Minibinder design against an Mth938 domain-containing protein

A tryptophan in a loop was the most distinctive residue of this site on an Mth938 domain-containing protein, for which a 66-residue helical minibinder was varied. Every structure and every change in binding described here was computed, and none was measured in the lab.

Target sequence: MASKSSPKILSVEWGSIEIEGVDAGKDFKVFPGGARPWDWSETGTRHQPGIQVADVQELLDKGATTVVLSRGMHLKLHVDASTHEFLEGKNITVHVAETREAVNIYNSLAQDGTLVGGLFHSTC

Starting binder: SELYLYYLRQYFTEEQLRQIIRALREEDAVIAEQRLRFLRRAADRGDTENFQDGVDALQDVYRELQ

The predicted pose of the binder on its target:
């Protein structure tokens, strides 16, 4: 099965992310082969305790071997400890950062041909 | 459009909005204008969920000023 490349994030500002091939939006899941809006109600995610295992599963299902998790532009979004444990147990390389830095890390990895996925939150 | 300012006055007094906006601009004027643009767009589009997200973020700013 052929892997697809991770799309480029074209721009980020407070409340708006542009990604290749999709309409601009506030929150995204991004993975090898595409991106889609990240709707927190799908899994019940809140800023605390933060990003859940269920939020990252699709990234892995799409073939990501590296995951970038953004914390928002004011660092209000956390990553649940169980999510860190889950990704570590799967030998997934994880980067956690403020959203603008997370975009820089993600794009560098995507440019290098890494099968990178990410969760991007462009507000708090 | 000034619709977003009308809606914000349901959550904040005029003085509270001045304090919030001044604080945002002092910290980072570019981000401040991006936040206001986000609210304006959400209001103009009738996007109540995103508008509420923007309001919640402003409520956090106001709490920090206290």
């Amino acid at each position: 099965m052929a892997s697809k490349s991770s799309p480029k994030i074209l721009s980020v500002e407070w409340g708006s992310i542009e990604i290749e091939g999709v309409d601009a939006g506030k929150d995204f899941k991004v993975f090898p082969g595409g991106a889609r809006p990240w709707d927190w109600s799908e899994t019940g995610t809140r800023h605390q305790p933060g990003i859940q295992v269920a939020d990252v599963q699709e990234l892995l299902d799409k073939g990501a071997t590296t995951v970038v998790l953004s914390r928002g532009m004011h660092l209000k979004l956390h990553v649940d400890a169980s999510t860190h444990e889950f990704l570590e147990g799967k030998n997934i390389t994880v980067h956690v950062a403020e959203t603008r830095e997370a975009v820089n890390i993600y794009n560098s990895l995507a440019q290098d041909g890494t099968l990178v996925g990410g969760l991007f939150h462009s507000t708090c | 459009s000034e619709l977003y300012l009308y809606y914000l006055r349901q959550y904040f007094t005029e003085e509270q909005l001045r304090q919030i906006i001044r604080a945002l601009r002092e910290e980072d004027a570019v981000i401040a204008e991006q936040r206001l643009r986000f609210l304006r767009r959400a209001a103009d589009r009738g996007d109540t969920e995103n508008f509420q997200d923007g309001v919640d973020a402003l409520q956090d700013v106001y709490r920090e000023l206290q």

In the starting model, that tryptophan, target Trp14, lay against Ile31, Arg35 and Phe38 of the binder's third helix and Ala57 of its fourth. Nearby, binder Arg37 formed a salt bridge with target Glu13, and binder Asp53 with target Lys26. All swaps were in the binder, each variant being made from the best design so far and compared with it.

Ile31Leu + Gln34Glu + Asp53Glu changed an isoleucine on target Trp14, a glutamine that touched target Glu13 and hydrogen-bonded to the Trp14 backbone, and the partner of target Lys26. Predicted binding was essentially unchanged, and the starting design stayed. The old contacts survived, Glu34 paired with target Arg100, and Glu53 reached target Thr123. Placing Glu34 near the like charge of Glu13 may have offset these additions.

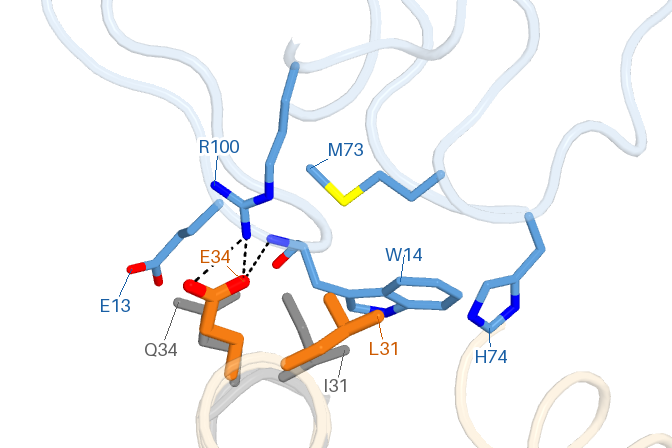
Gln34Glu and Ile31Leu near target Glu13, Trp14 and Arg100, with old side chains gray, new ones orange and target residues blue. These views use one predicted model apiece and draw its polar contacts as dashes; the text follows the consensus of the predictions, so the two can differ.

Ile31Leu + Asn50His + Ala57Ile replaced two residues resting on target Trp14 and an asparagine that grazed target Lys26. The result was a large predicted loss, and it was dropped. No reliable binding pose emerged. A branched isoleucine may not have fitted the alanine's space, though that swap was not isolated.

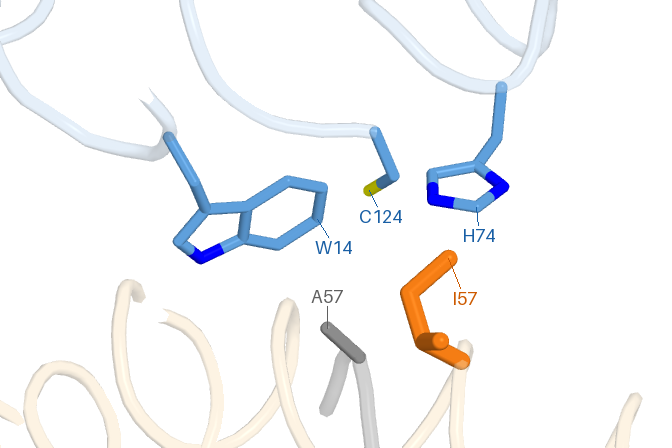
Ala57Ile near target Trp14, His74 and Cys124.

Gln34Val + Arg35Met + Arg41Glu altered the glutamine bonded to the target's Trp14 backbone, an arginine that lay on Trp14 and hydrogen-bonded to target His74, and another that skimmed target Glu13. This was a far poorer predicted binder, which the model could not place with confidence. Valine cannot make a side-chain hydrogen bond, and Glu41 may have repelled Glu13.

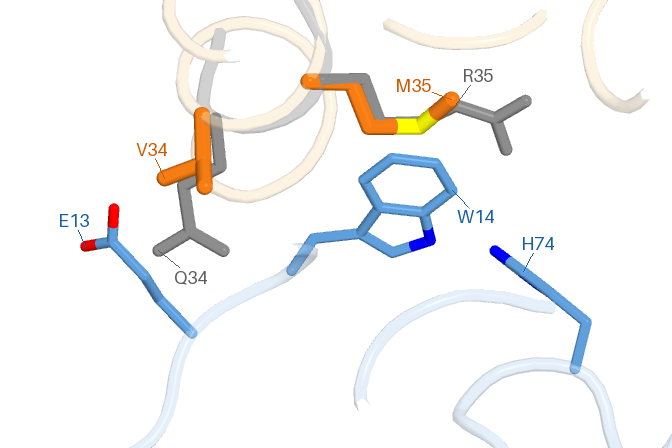
Arg35Met and Gln34Val, laid onto the earlier design's pose, near target Glu13, Trp14 and His74.

Arg22Gln + Arg35Val + Asp44Glu changed the arginine on target Trp14 and His74, plus two residues with no lasting target contact. It ranked better and became the best design so far. Val35 still lay against Trp14 but made no bond to His74, so that bond was apparently dispensable. Position 35 was the likeliest source of the gain, though the swaps were not separated.

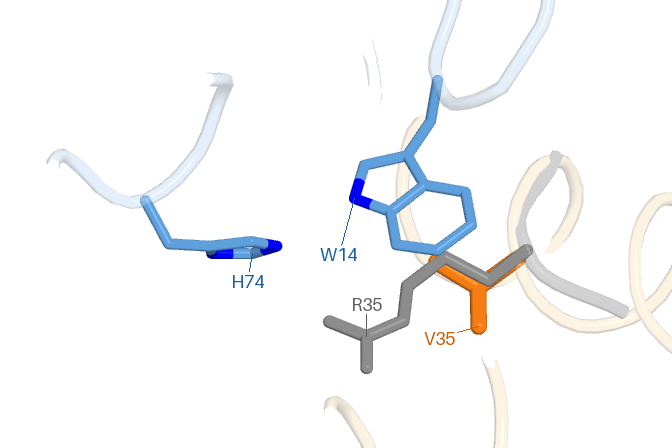
Arg35Val beside target Trp14 and His74.

Val35Gln alone replaced that valine on target Trp14. It was predicted to destabilize the complex greatly, and valine stayed. With no dependable pose to inspect, the cause was unclear; this version of the interface may have relied on valine's compact, nonpolar surface.

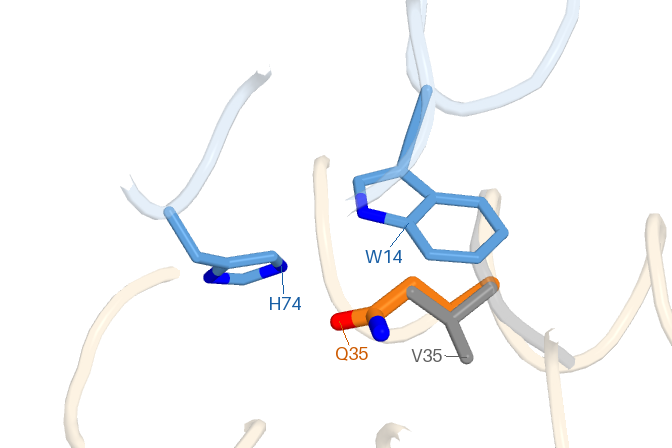
Val35Gln, laid onto the earlier design's pose, beside target Trp14 and His74.

Asp53Glu lengthened the acid paired with target Lys26. It gave a predicted gain and was carried forward. Glu53 kept the salt bridge, lay against Lys26 and target Thr123, and hydrogen-bonded to the threonine. The extra methylene probably supplied the reach, although the same swap had brought no net benefit in the first variant's combination.

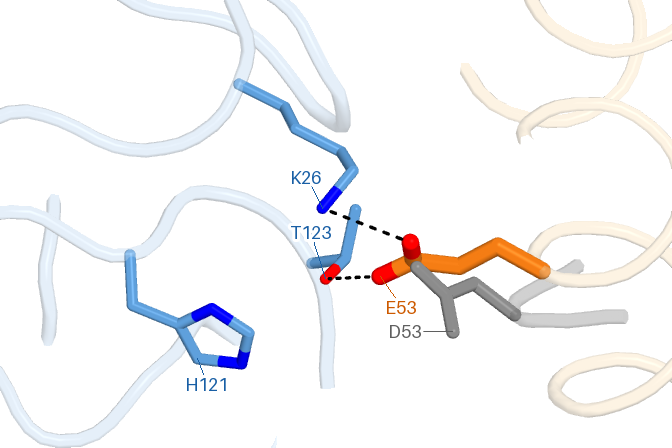
Asp53Glu near target Lys26, His121 and Thr123.

Ile31Leu + Val35Arg + Glu44Asp changed the isoleucine, now touching target Trp14 and Arg100, the valine on Trp14, and an acid outside the interface. The variant ranked worse and was set aside. Arg35 regained its bond to target His74, but Leu31 missed Arg100 and binder Gln34 stopped packing against Trp14. The restored bond seemingly did not make up for looser packing.

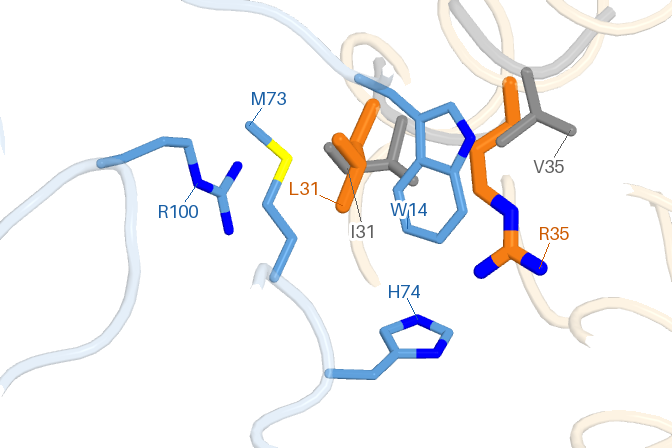
Ile31Leu and Val35Arg near target Trp14, Met73, His74 and Arg100.

Arg37Leu + Asp60Glu + Glu64Gln replaced the salt-bridge partners of target Glu13 (Arg37) and Lys76 (Glu64), along with an aspartate lacking any regular contact. Predicted binding fell sharply, so none was kept. Leu37 lost touch with the target and Gln64 only brushed Lys76. Glu60 took over the bridge to Lys76, which suggested that the unpaired Glu13 was the greater cost.

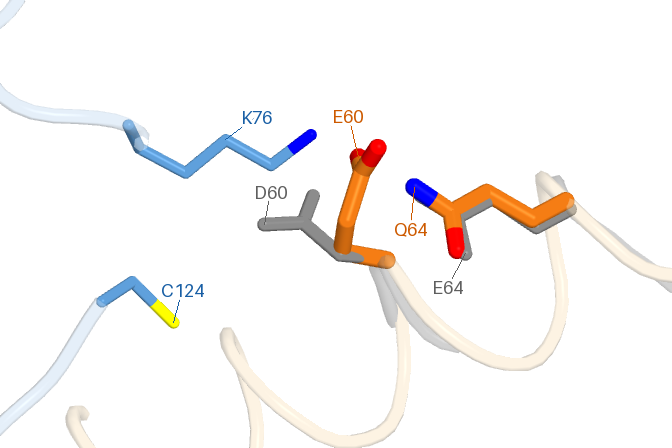
Asp60Glu and Glu64Gln near target Lys76 and Cys124.

Gln34Glu put a charge on the residue that touched target Glu13 and Trp14 and bonded to the latter's backbone. It was predicted to be harmless but no improvement, and was not adopted. Glu34 preserved those contacts and paired with target Arg100, an attraction perhaps cancelled by repulsion from Glu13.

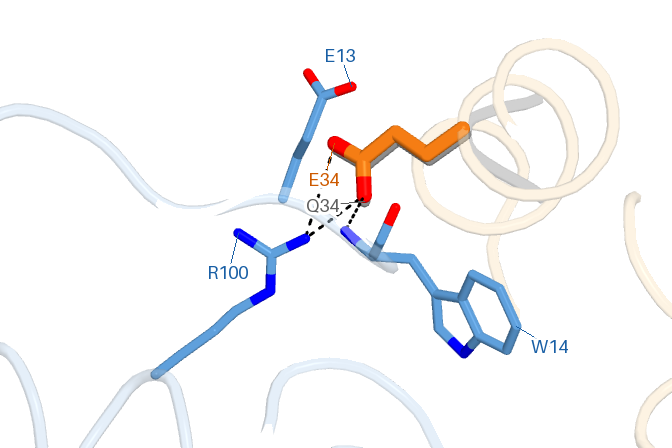
Gln34Glu among target Glu13, Trp14 and Arg100.

Arg37Met + Asp60Ser + Glu64Leu again changed the partners of target Glu13 and Lys76 and the unengaged aspartate. The variant ranked far worse and was discarded. Met37 and Leu64 made no lasting contact, and Ser60 scarcely met Lys76. Uncharged side chains could not replace the salt bridges, which probably explained the loss.

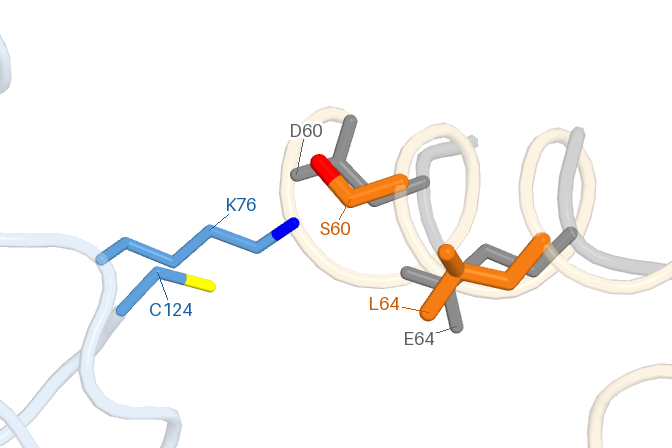
Asp60Ser and Glu64Leu near target Lys76 and Cys124.

Ile31Leu + Gln34Glu + Val35Gln changed three residues lying against target Trp14, with Ile31 also on target Arg100 and Gln34 on target Glu13. This better predicted binder became the best design so far. Leu31 added target Met73 to its packing, Glu34 kept the backbone bond, and Gln35 lay on Trp14 while hydrogen-bonding to target His74. Binder Asn50 also gained a bond to target Lys26. Since Val35Gln alone had been very harmful in an earlier design, its effect appeared to depend on surrounding residues such as Leu31 or Glu53.

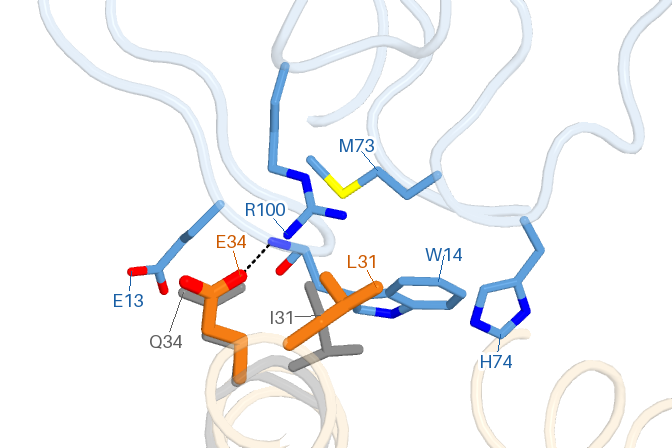
Ile31Leu and Gln34Glu near target Glu13, Trp14, Met73, His74 and Arg100.

Ala57Gly removed a methyl group that rested on target Trp14. This was a predicted loss, and alanine stayed. Gly57 hardly met the target. Binder Asp60 picked up target His74 and Lys76, but Leu31 left target Met73 and Gln35 lost its His74 bond. The methyl probably helped seat the tryptophan, and glycine also tends to weaken helices.

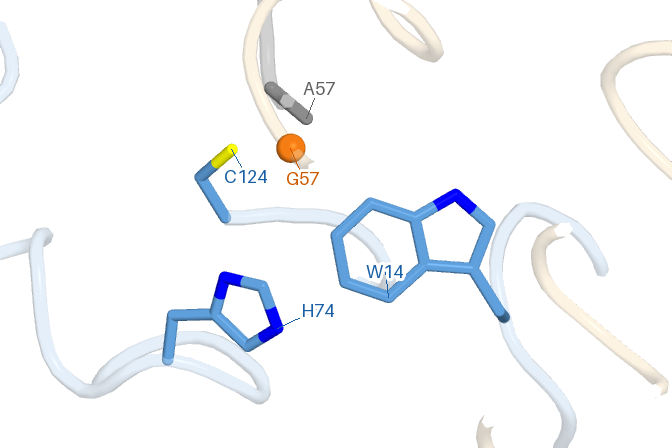
Ala57Gly near target Trp14, His74 and Cys124.

Glu2Asn + Leu3Tyr + Leu31Ile changed two N-terminal residues outside the interface and the leucine on target Trp14, Met73 and Arg100. It was predicted to be very harmful and was rejected. Ile31 only grazed Trp14 and Arg100, while binder Glu34 displaced Asp28 as Arg100's partner and Asn50 let go of target Lys26. Leucine's shape likely suited this arrangement better, though the distant swaps may have contributed.

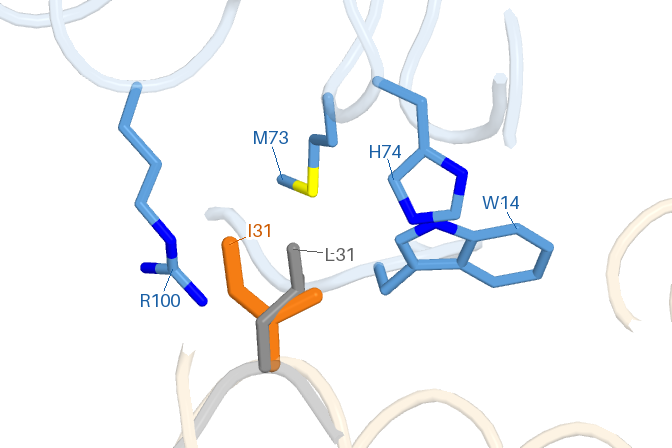
Leu31Ile near target Trp14, Met73, His74 and Arg100.

Ala23Arg + Asn50Asp + Ala57Tyr replaced an alanine away from the target, the asparagine bonded to target Lys26, and the alanine on target Trp14. A large predicted loss followed, leaving the best design unchanged. Asp50 formed a salt bridge with Lys26, but Tyr57 met target His74 instead of Trp14, and Leu31 slipped off target Met73 and Arg100. As with isoleucine, bulk at position 57 may have disturbed the fit.

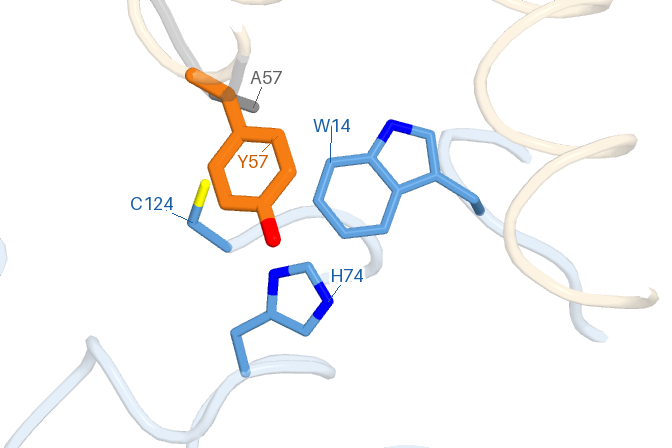
Ala57Tyr near target Trp14, His74 and Cys124.

Leu24Phe enlarged a second-helix residue that made glancing contact with target His74. It ranked much worse and was not kept. Phe24 came no more fully against His74, so its own contacts did not explain the result. Elsewhere, new contacts formed with target Thr123 and Lys76 while Leu31 lost target Met73 and Arg100, hinting that the ring shifted the helices.

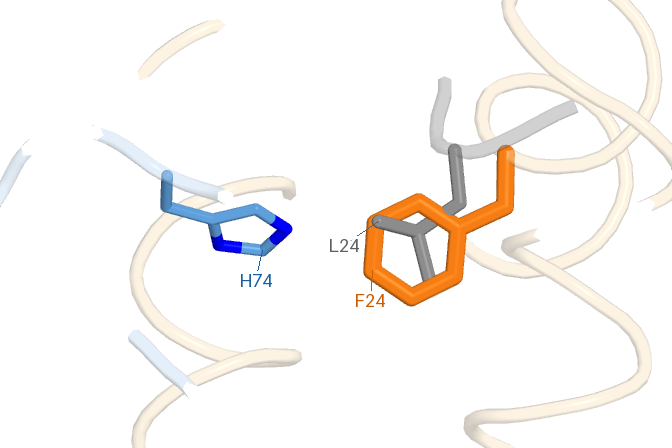
Leu24Phe near target His74.

Glu34Gln neutralized the acid that lay against target Glu13 and Trp14 and bonded to the Trp14 backbone. Predicted binding was about the same, so Glu34 remained. Gln34 held the backbone bond and avoided the like charge but packed less on Trp14. Charge here seemed to matter little.

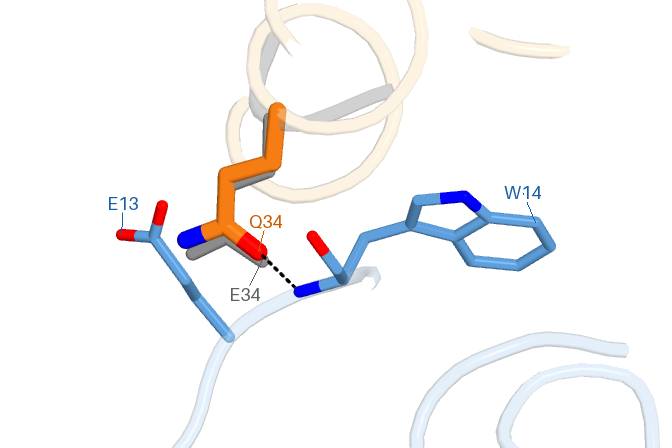
Glu34Gln beside target Glu13 and Trp14.

The best design overall carried Arg22Gln + Ile31Leu + Gln34Glu + Arg35Gln + Asp44Glu + Asp53Glu. It was a far better predicted binder than the start, with a confidently modelled interface.

Final binder: SELYLYYLRQYFTEEQLRQIIQALREEDAVLAEEQLRFLRRAAERGDTENFQEGVDALQDVYRELQ

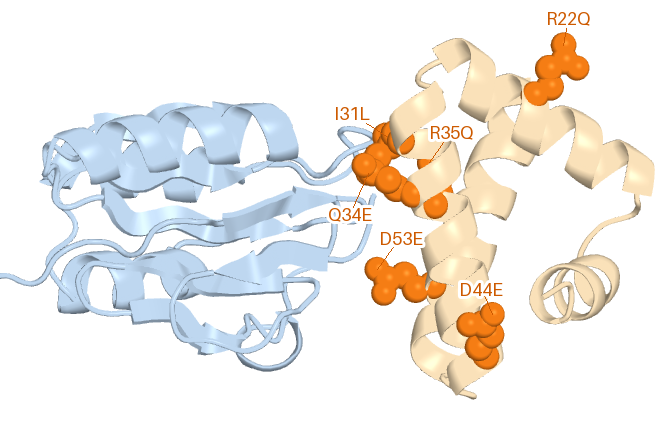
The final complex, with the target pale blue, the binder pale orange and side chains that differ from the start as orange spheres.

The predictions favored a close fit around target Trp14, built from binder Leu31, Phe38 (never varied) and a small alanine at 57. Position 34 accepted glutamine or glutamate, both bonding to the Trp14 backbone. At 35, glutamine reaching target His74 was favored alongside Leu31 and Glu53, whereas valine did better in an earlier setting. Around this core, the favored designs matched the target's charges: Arg37 to target Glu13, Glu53 to target Lys26 and Thr123, Glu64 to target Lys76, and Asp28 to target Arg100. The predictions argued against glycine or bulky residues at 57, phenylalanine at 24, and removing the charges at 37 and 64 together.